# Side-chain swaps in a minibinder against ferredoxin

Target, ferredoxin: MAKYTWVEKDTCIACGACGATAPDIYDYDDEGLAEVIFEGDANQGIKAISEDLFDDMQDACDGCPTDSIKVADEPFNKEG

Starting minibinder, 81 residues: RHEAARIVRRLRSPEYREVLRIFRRYMSAYYARLVRDGVTPADDERTTESFAREVRGLVSPSFLRELVALHRFINEFFRNQ

Predicted starting complex, target first:
């Protein structure tokens, strides 16, 4: 089953947790906010995450205190 | 977690830009310390008091209490992971 992820930046607290947990999926923009970088996703939520990264993705999602990391079975199609 | 998201979203309003910058700085520093050395409840209280001092006067007393509660919630969330 394909899985996609996107970061809602409006609620991101810039703590650094998700990029430490899943460095192959999440990194930080110029303001320090989390964003999806996997295969050039540019926080659009349109790249299917490799299955070997699913555990890291779930851990990052579970570790976000504001629920800013979203995971879905369909692409998010966000602007970033 | 949804209540925390609501408060952070409210801080996105232009009048709270400096408060949000301060809040995010505290969160980043807290997580870095947690990973590096671990943190204790005493550490939580020290950083929370410092945060409150920095934002006092930038928000109403009522909103300050909400932000302090949020700060404590997030610190406890990270510590109990």
């Amino acid at each position: 089953m394909a899985k996609y992820t996107w970061v809602e930046k409006d609620t991101c607290i810039a703590c650094g947790a998700c990029g430490a947990t899943a460095p192959d999926i999440y990194d930080y923009d110029d303001e320090g906010l989390a964003e999806v970088i996997f295969e050039g996703d540019a926080n659009q939520g349109i790249k299917a995450i490799s299955e070997d990264l699913f555990d890291d993705m779930q851990d990052a999602c579970d570790g976000c205190p504001t629920d800013s990391i979203k995971v879905a079975d369909e692409p998010f199609n966000k602007e970033g | 977690r949804h209540e925390a998201a609501r408060i952070v979203r409210r801080l996105r309003s232009p009048e709270y830009r400096e408060v949000l910058r301060i809040f995010r700085r505290y969160m980043s520093a807290y997580y870095a310390r947690l990973v590096r050395d671990g943190v204790t409840p005493a550490d939580d209280e020290r950083t929370t008091e410092s945060f409150a001092r920095e934002v006092r006067g930038l928000v109403s007393p009522s909103f300050l209490r909400e932000l302090v509660a949020l700060h404590r919630f997030i610190n406890e969330f990270f510590r109990n992971q």

The site centred on two loop segments of the target, Cys12 to Gly16 and Cys64 to Asp67. Target Ile13 and Pro65 offered nonpolar surface, with acidic residues nearby. All structures and binding effects described here were computed, and none was measured.

In binder helix 1, Ala5 and Val8 lay against target Thr11, while Arg9 and Arg12 formed salt bridges with target Glu8 and Asp10. Helix 2 ran along target Cys12 to Ala17, using Phe23, Arg24, Met27 and Tyr31. Helix 4 gathered Ile74, Phe77 and Phe78 around target Pro65, and the binder's Arg1 paired with target Asp67. Every swap below was made in the binder, and each trial was built on and compared with the best design so far.

## Helices 2 and 4 and the N-terminus

Trial 1, S28R+F73Y, was predicted to bind better than the start. Ser28 in helix 2 had only grazed target Ala14 and Cys15, whereas the longer arginine hydrogen-bonded to the backbone of target Ala14 and Gly32. Position 73 in helix 4 skimmed target Pro65 with either ring. The new bonds offered a plausible explanation, although neither swap was tested alone. Both were carried forward.

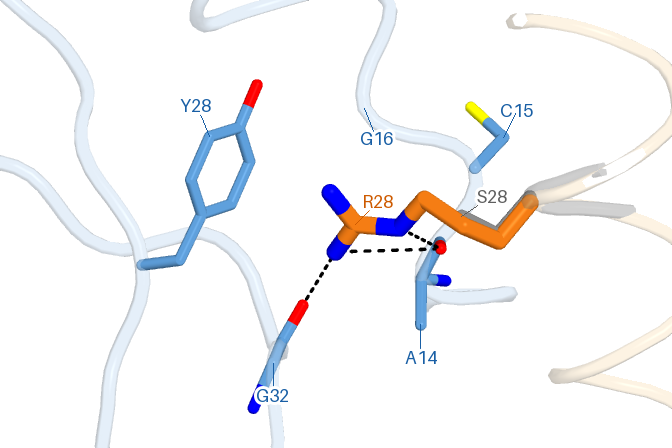
S28R near target Ala14, Cys15 and Gly32, with the old side chain in gray, the new one in orange and target residues in blue. Here and below, any dashes link polar atoms that lie close in one sampled model; the description keeps to bonds found in a majority of the models.

Trial 2, R24E+F78S, was predicted to bind far worse. Arg24 had hydrogen-bonded to the backbone of target Cys12 and rested on target Ile13, Ala14 and Leu33. Glutamate kept only the Ala14 contact and brought negative charge to an acidic protein. Ser78 lost the hold that phenylalanine had on target Ile13, Cys15 and Pro65. The binder's Arg12 took over the bond to target Cys12 but gave up its salt bridge.

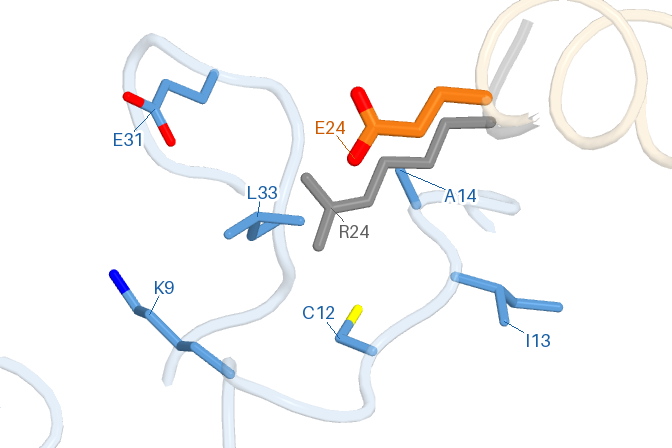
R24E beside target Cys12, Ile13, Ala14 and Leu33.

In trial 3, R1M+F78T was expected to hurt greatly. No reliable binding arrangement emerged, so the new contacts could not be read. Methionine lacks the charge that had paired Arg1 with target Asp67, and threonine offers much less nonpolar surface than Phe78. Either loss could have mattered.

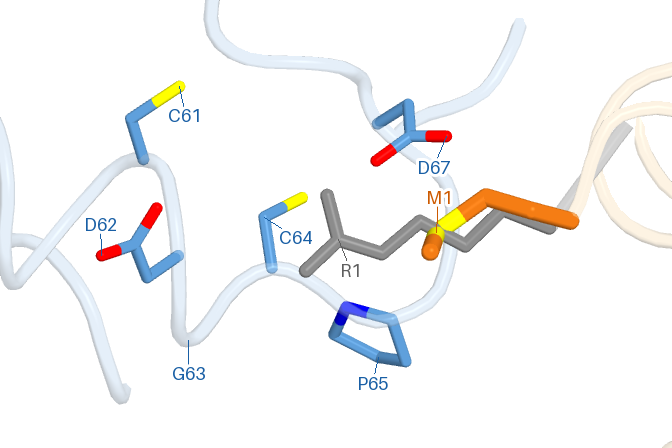
R1M with target Asp62, Cys64, Pro65 and Asp67.

Trial 4 combined F23L+V39A and was predicted to be advantageous. Leu23 made lighter contact with target Ile13 than phenylalanine had, and loop position 39 had no lasting target contact before or after. Over in helix 4, Tyr73 settled onto target Pro65 and hydrogen-bonded to its backbone, while Phe78 traded target Ile13 for Ala17. The binder may have seated itself a little differently. This became the best design so far.

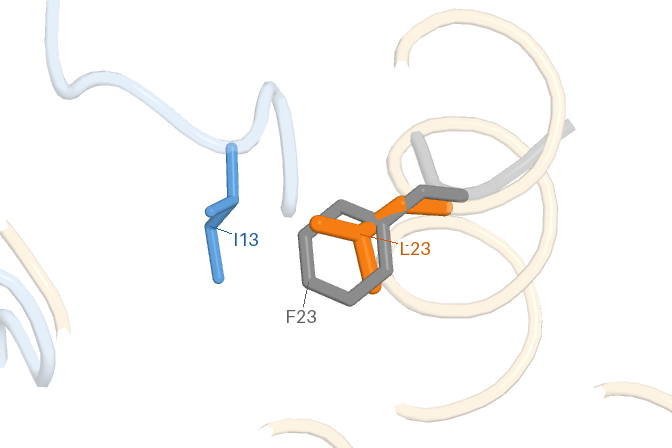
F23L next to target Ile13.

With R28S+Y73W, trial 5 was predicted to bind worse. Ser28 touched target Cys15 but lost the backbone bonds to target Ala14 and Gly32. Trp73 still lay on target Pro65 but, lacking the tyrosine hydroxyl, no longer bonded to it. Hydrogen bonds vanished at both positions, so the cost could not be assigned to either.

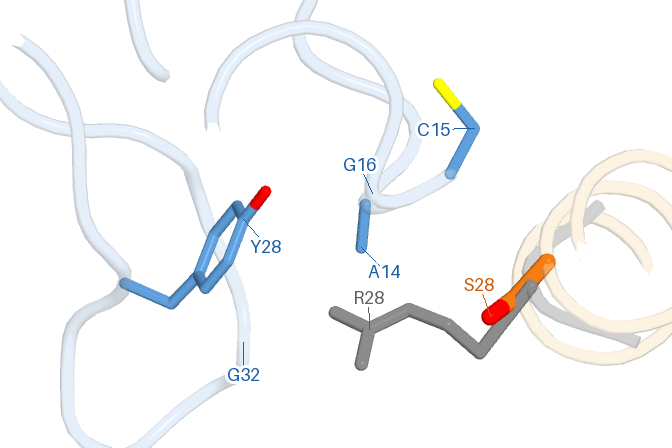
R28S facing target Ala14, Cys15 and Gly32.

Trial 6, V8G+R24A, was predicted to be very damaging. Val8 had covered target Thr11 and Ile13, which glycine hardly reached, and glycine also tends to destabilize helices. Ala24 retained target Ala14 but lost target Cys12, Ile13 and Leu33. The binder's Leu20 came into contact with target Ile13, while its Tyr31 slipped off target Cys15 and Gly16, suggesting a disturbance beyond the swapped sites.

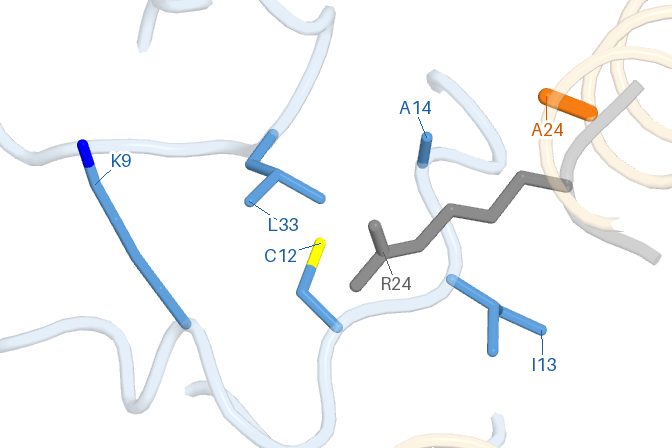
R24A with target Cys12, Ile13, Ala14 and Leu33.

R1I+F78A, in trial 7, was predicted to bind much worse. Ile1 lay against target Pro65, Thr66 and Asp67, but a hydrocarbon side chain could supply neither the salt bridge nor arginine's hydrogen bonds to the backbone of target Cys61 and Cys64. The short Ala78 lost contact with target Cys15, Ala17 and Pro65.

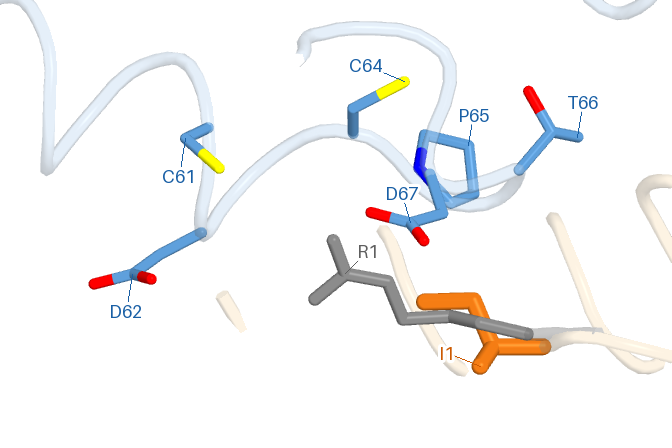
R1I among target Cys61, Cys64, Pro65, Thr66 and Asp67.

Trial 8 made the single swap R28V, which was expected to hurt badly. Valine only brushed target Ala14, and arginine's backbone bonds disappeared. The binder's Tyr31 also lost target Cys15, and its Phe78 lost target Ala17. Valine branches close to the backbone, so a poor fit in helix 2 may have added to the cost.

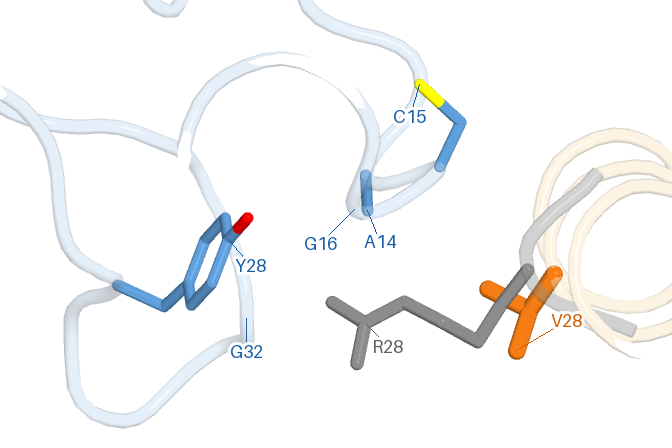
R28V near target Ala14, Cys15 and Gly32.

In trial 9, R28S+F78L was predicted to be tolerated, leaving binding about the same, and was not kept. Ser28 again lost the backbone bonds, while Leu78 held target Cys15 and Pro65 but released target Ala17. Either leucine offset a loss at position 28, or those bonds mattered less than the valine result had implied.

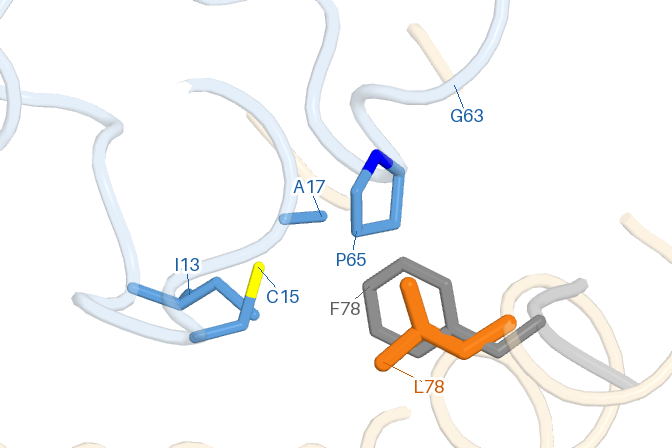
F78L with target Cys15, Ala17 and Pro65.

## Around target Pro65 and along helix 4

Trial 10, R1P+V8L, was predicted to bind far worse than the best design so far, still that of trial 4. Pro1 touched target Asp67 without a salt bridge and made no bonds to the neighbouring backbone. Leu8 kept target Thr11 and Ile13 and added target Thr66. The lost contacts pointed toward position 1, though crowding by the larger leucine could not be excluded.

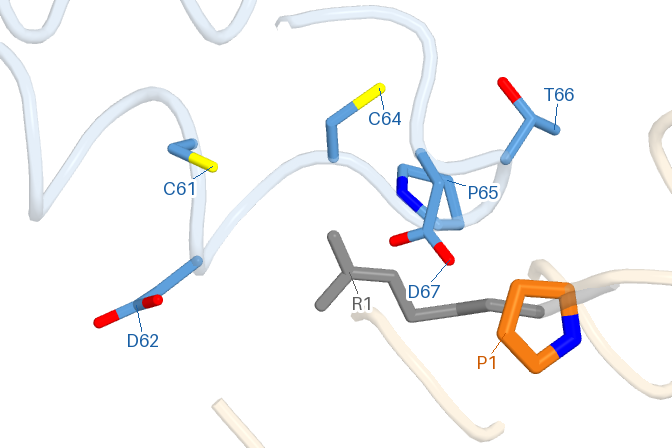
R1P beside target Cys61, Cys64, Pro65 and Asp67.

F77K, alone in trial 11, was predicted to be highly damaging. The phenyl ring had spanned target Gly63, Cys64 and Pro65. Lysine kept the latter two and hydrogen-bonded to the backbone of target Asp62, and the binder's Gln81 gained a bond to target Gly63. Arg1, however, lost its backbone bonds and its contact with target Pro65. The new polar contacts apparently could not make up for the missing ring and the disturbed arginine.

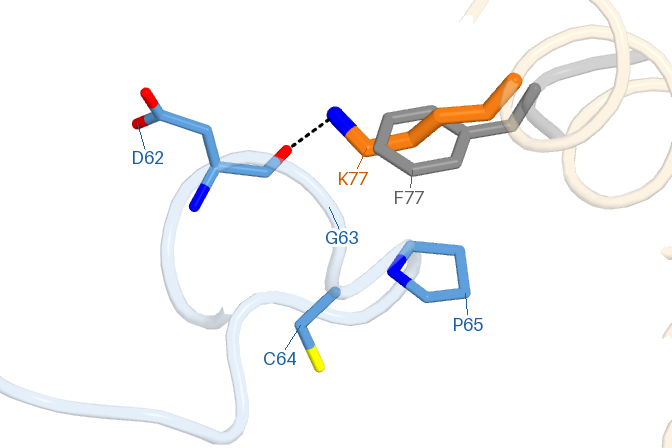
F77K against target Asp62, Gly63, Cys64 and Pro65.

Trial 12 introduced Q81H, and the design was predicted to bind much worse. The binder's terminal glutamine had only grazed target Asp62 and Gly63, and histidine grazed just Asp62. Elsewhere, Phe78 regained target Ile13. These contacts did not explain so large an effect.

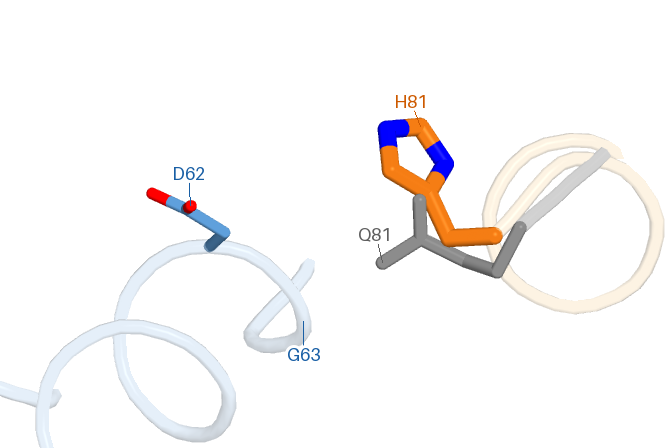
Q81H near target Asp62 and Gly63.

In trial 13, I74V was expected to hurt. Like isoleucine, valine touched both target Ile13 and Pro65, bridging the two loops. Being a carbon smaller, it probably filled the space between them less completely.

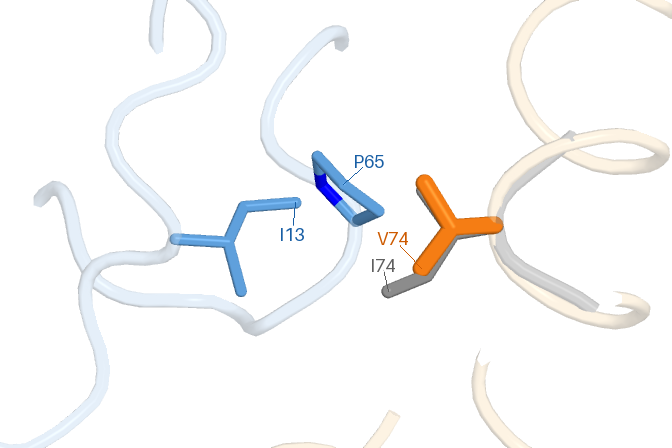
I74V with target Ile13 and Pro65.

In trial 14, F63M was expected to help. This helix 4 position made no lasting contact with the target as either residue, so the interface offered no explanation. Flexible methionine may have suited the binder's own packing. The swap joined the best design so far.

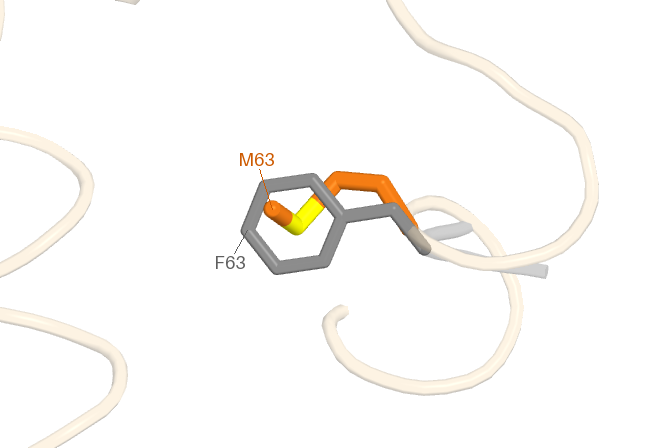
F63M, with no target residue close enough to be drawn.

Trial 15, I74W+F77I, was predicted to bind far worse. The binder could not be placed on the target with confidence. Tryptophan may have been too bulky for the space Ile74 occupied between target Ile13 and Pro65, and Ile77 lacked the flat ring that had covered target Gly63 to Pro65.

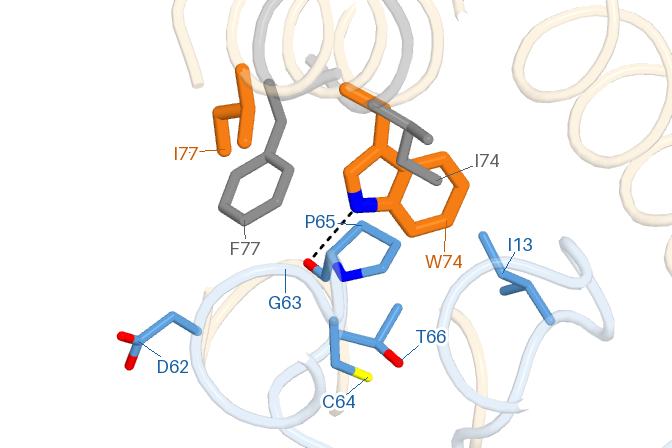
I74W+F77I with target Ile13, Gly63, Cys64 and Pro65.

## Across both target loops

R24W+F77Y, in trial 16, was predicted to be tolerated, with about the same binding, and was not carried forward. Trp24 reproduced arginine's contacts, including the bond to the backbone of target Cys12, and added target Glu31. Tyr77 preserved the ring contacts and bonded to the backbone of target Asp62. Tryptophan is uncharged, which suggested that bulk and a well-placed hydrogen-bond donor mattered more than charge at position 24.

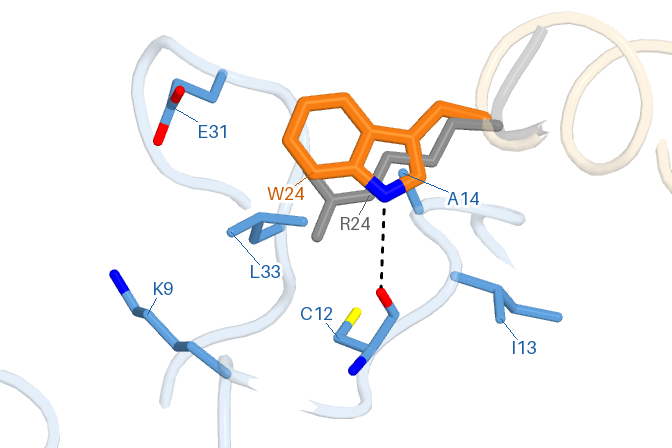
R24W among target Cys12, Ile13, Ala14, Glu31 and Leu33.

Trial 17, R28Y+Q81I, was predicted to be severely damaging. In the best design so far, Arg28 now only skimmed target Ala14 and Cys15, and tyrosine did the same. Ile81 brushed target Gly63, much as glutamine had. The contacts left the drop unexplained, though each position had already been sensitive to a single swap.

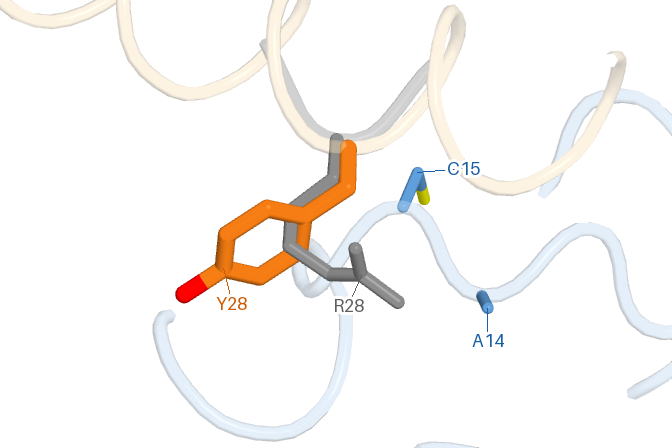
R28Y beside target Ala14 and Cys15.

With R24K+G57S, trial 18 was predicted to bind worse. Lys24 kept the positive charge and the contact with target Ala14, but it bonded to the backbone of target Glu31 instead of Cys12 and left target Ile13 and Leu33. Position 57 in helix 3 had no lasting target contact either way. Charge alone seemed insufficient at position 24, although Ser57 could have contributed.

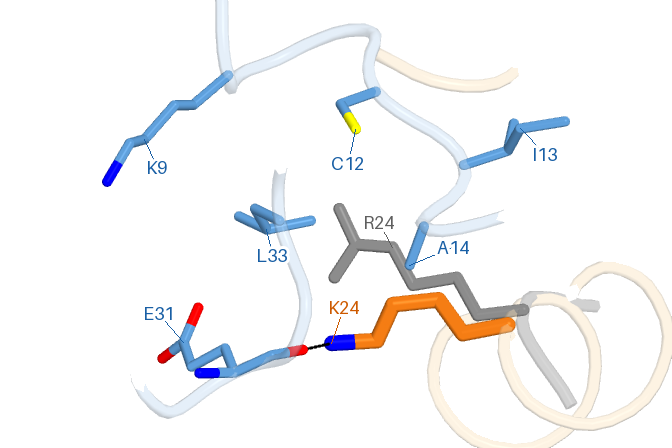
R24K with target Cys12, Ile13, Ala14, Glu31 and Leu33.

Trial 19, N75V+F78L, was predicted to bind better. Leu78 held target Cys15 and Pro65 and gave up target Ala17, as in trial 9, while position 75 engaged the target with neither side chain. Leucine appeared to supply enough nonpolar surface, but no new contact explained the gain and neither swap could take sole credit. Both were kept.

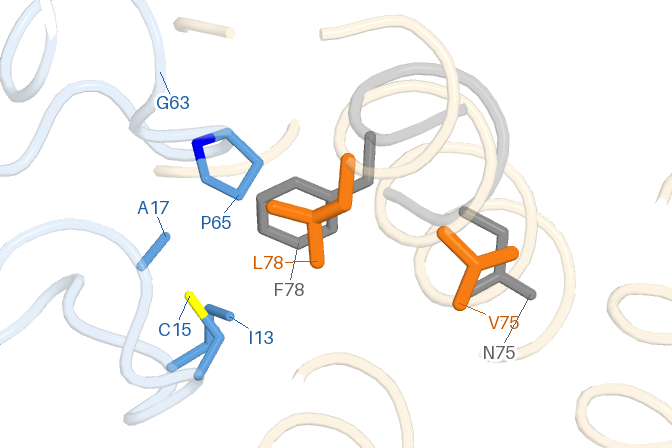
N75V+F78L near target Ile13, Cys15, Ala17 and Pro65.

## The whole interface

The best design overall came from trial 19 and carried F23L+S28R+V39A+F63M+F73Y+N75V+F78L. It was predicted to bind far better than the start, and its interface was modelled with confidence.

Final minibinder: RHEAARIVRRLRSPEYREVLRILRRYMRAYYARLVRDGATPADDERTTESFAREVRGLVSPSMLRELVALHRYIVEFLRNQ

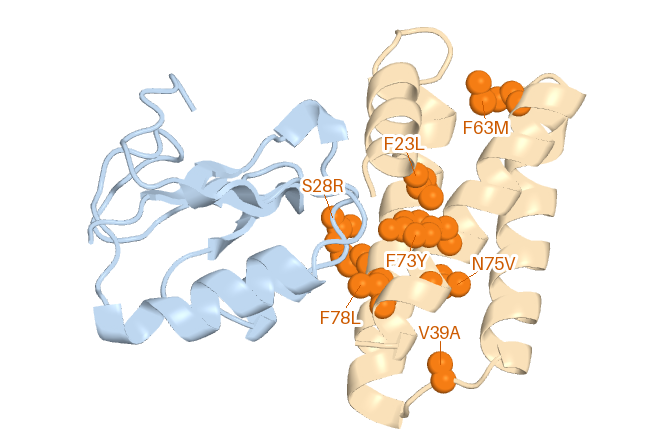
The final complex, with the target in pale blue, the binder in pale orange and side chains that differ from the start as orange spheres.

The predictions favored a close-fitting nonpolar cover over target Ile13, Cys15 and Pro65. In the binder, this meant isoleucine at 74, an aromatic ring at 77 and leucine or phenylalanine at 78, alongside Val8, Met27 and Tyr31. Around that patch they favored donors reaching the target's backbone: Arg1, which also paired with target Asp67, Tyr73, and a large donor such as arginine or tryptophan at 24. The salt bridges of binder Arg9 and Arg12 were present at the end, but neither residue was ever swapped. Binder Arg28, Gln81 and Met63 were favored despite little or no final contact.

The predictions argued against designs with small or polar residues at 78, lysine at 77, valine at 28 or 74, or histidine at 81. They also disfavored every design that replaced Arg1 or left position 24 out of reach of target Cys12 and Ile13, although that evidence, like the evidence at 78, came from paired swaps.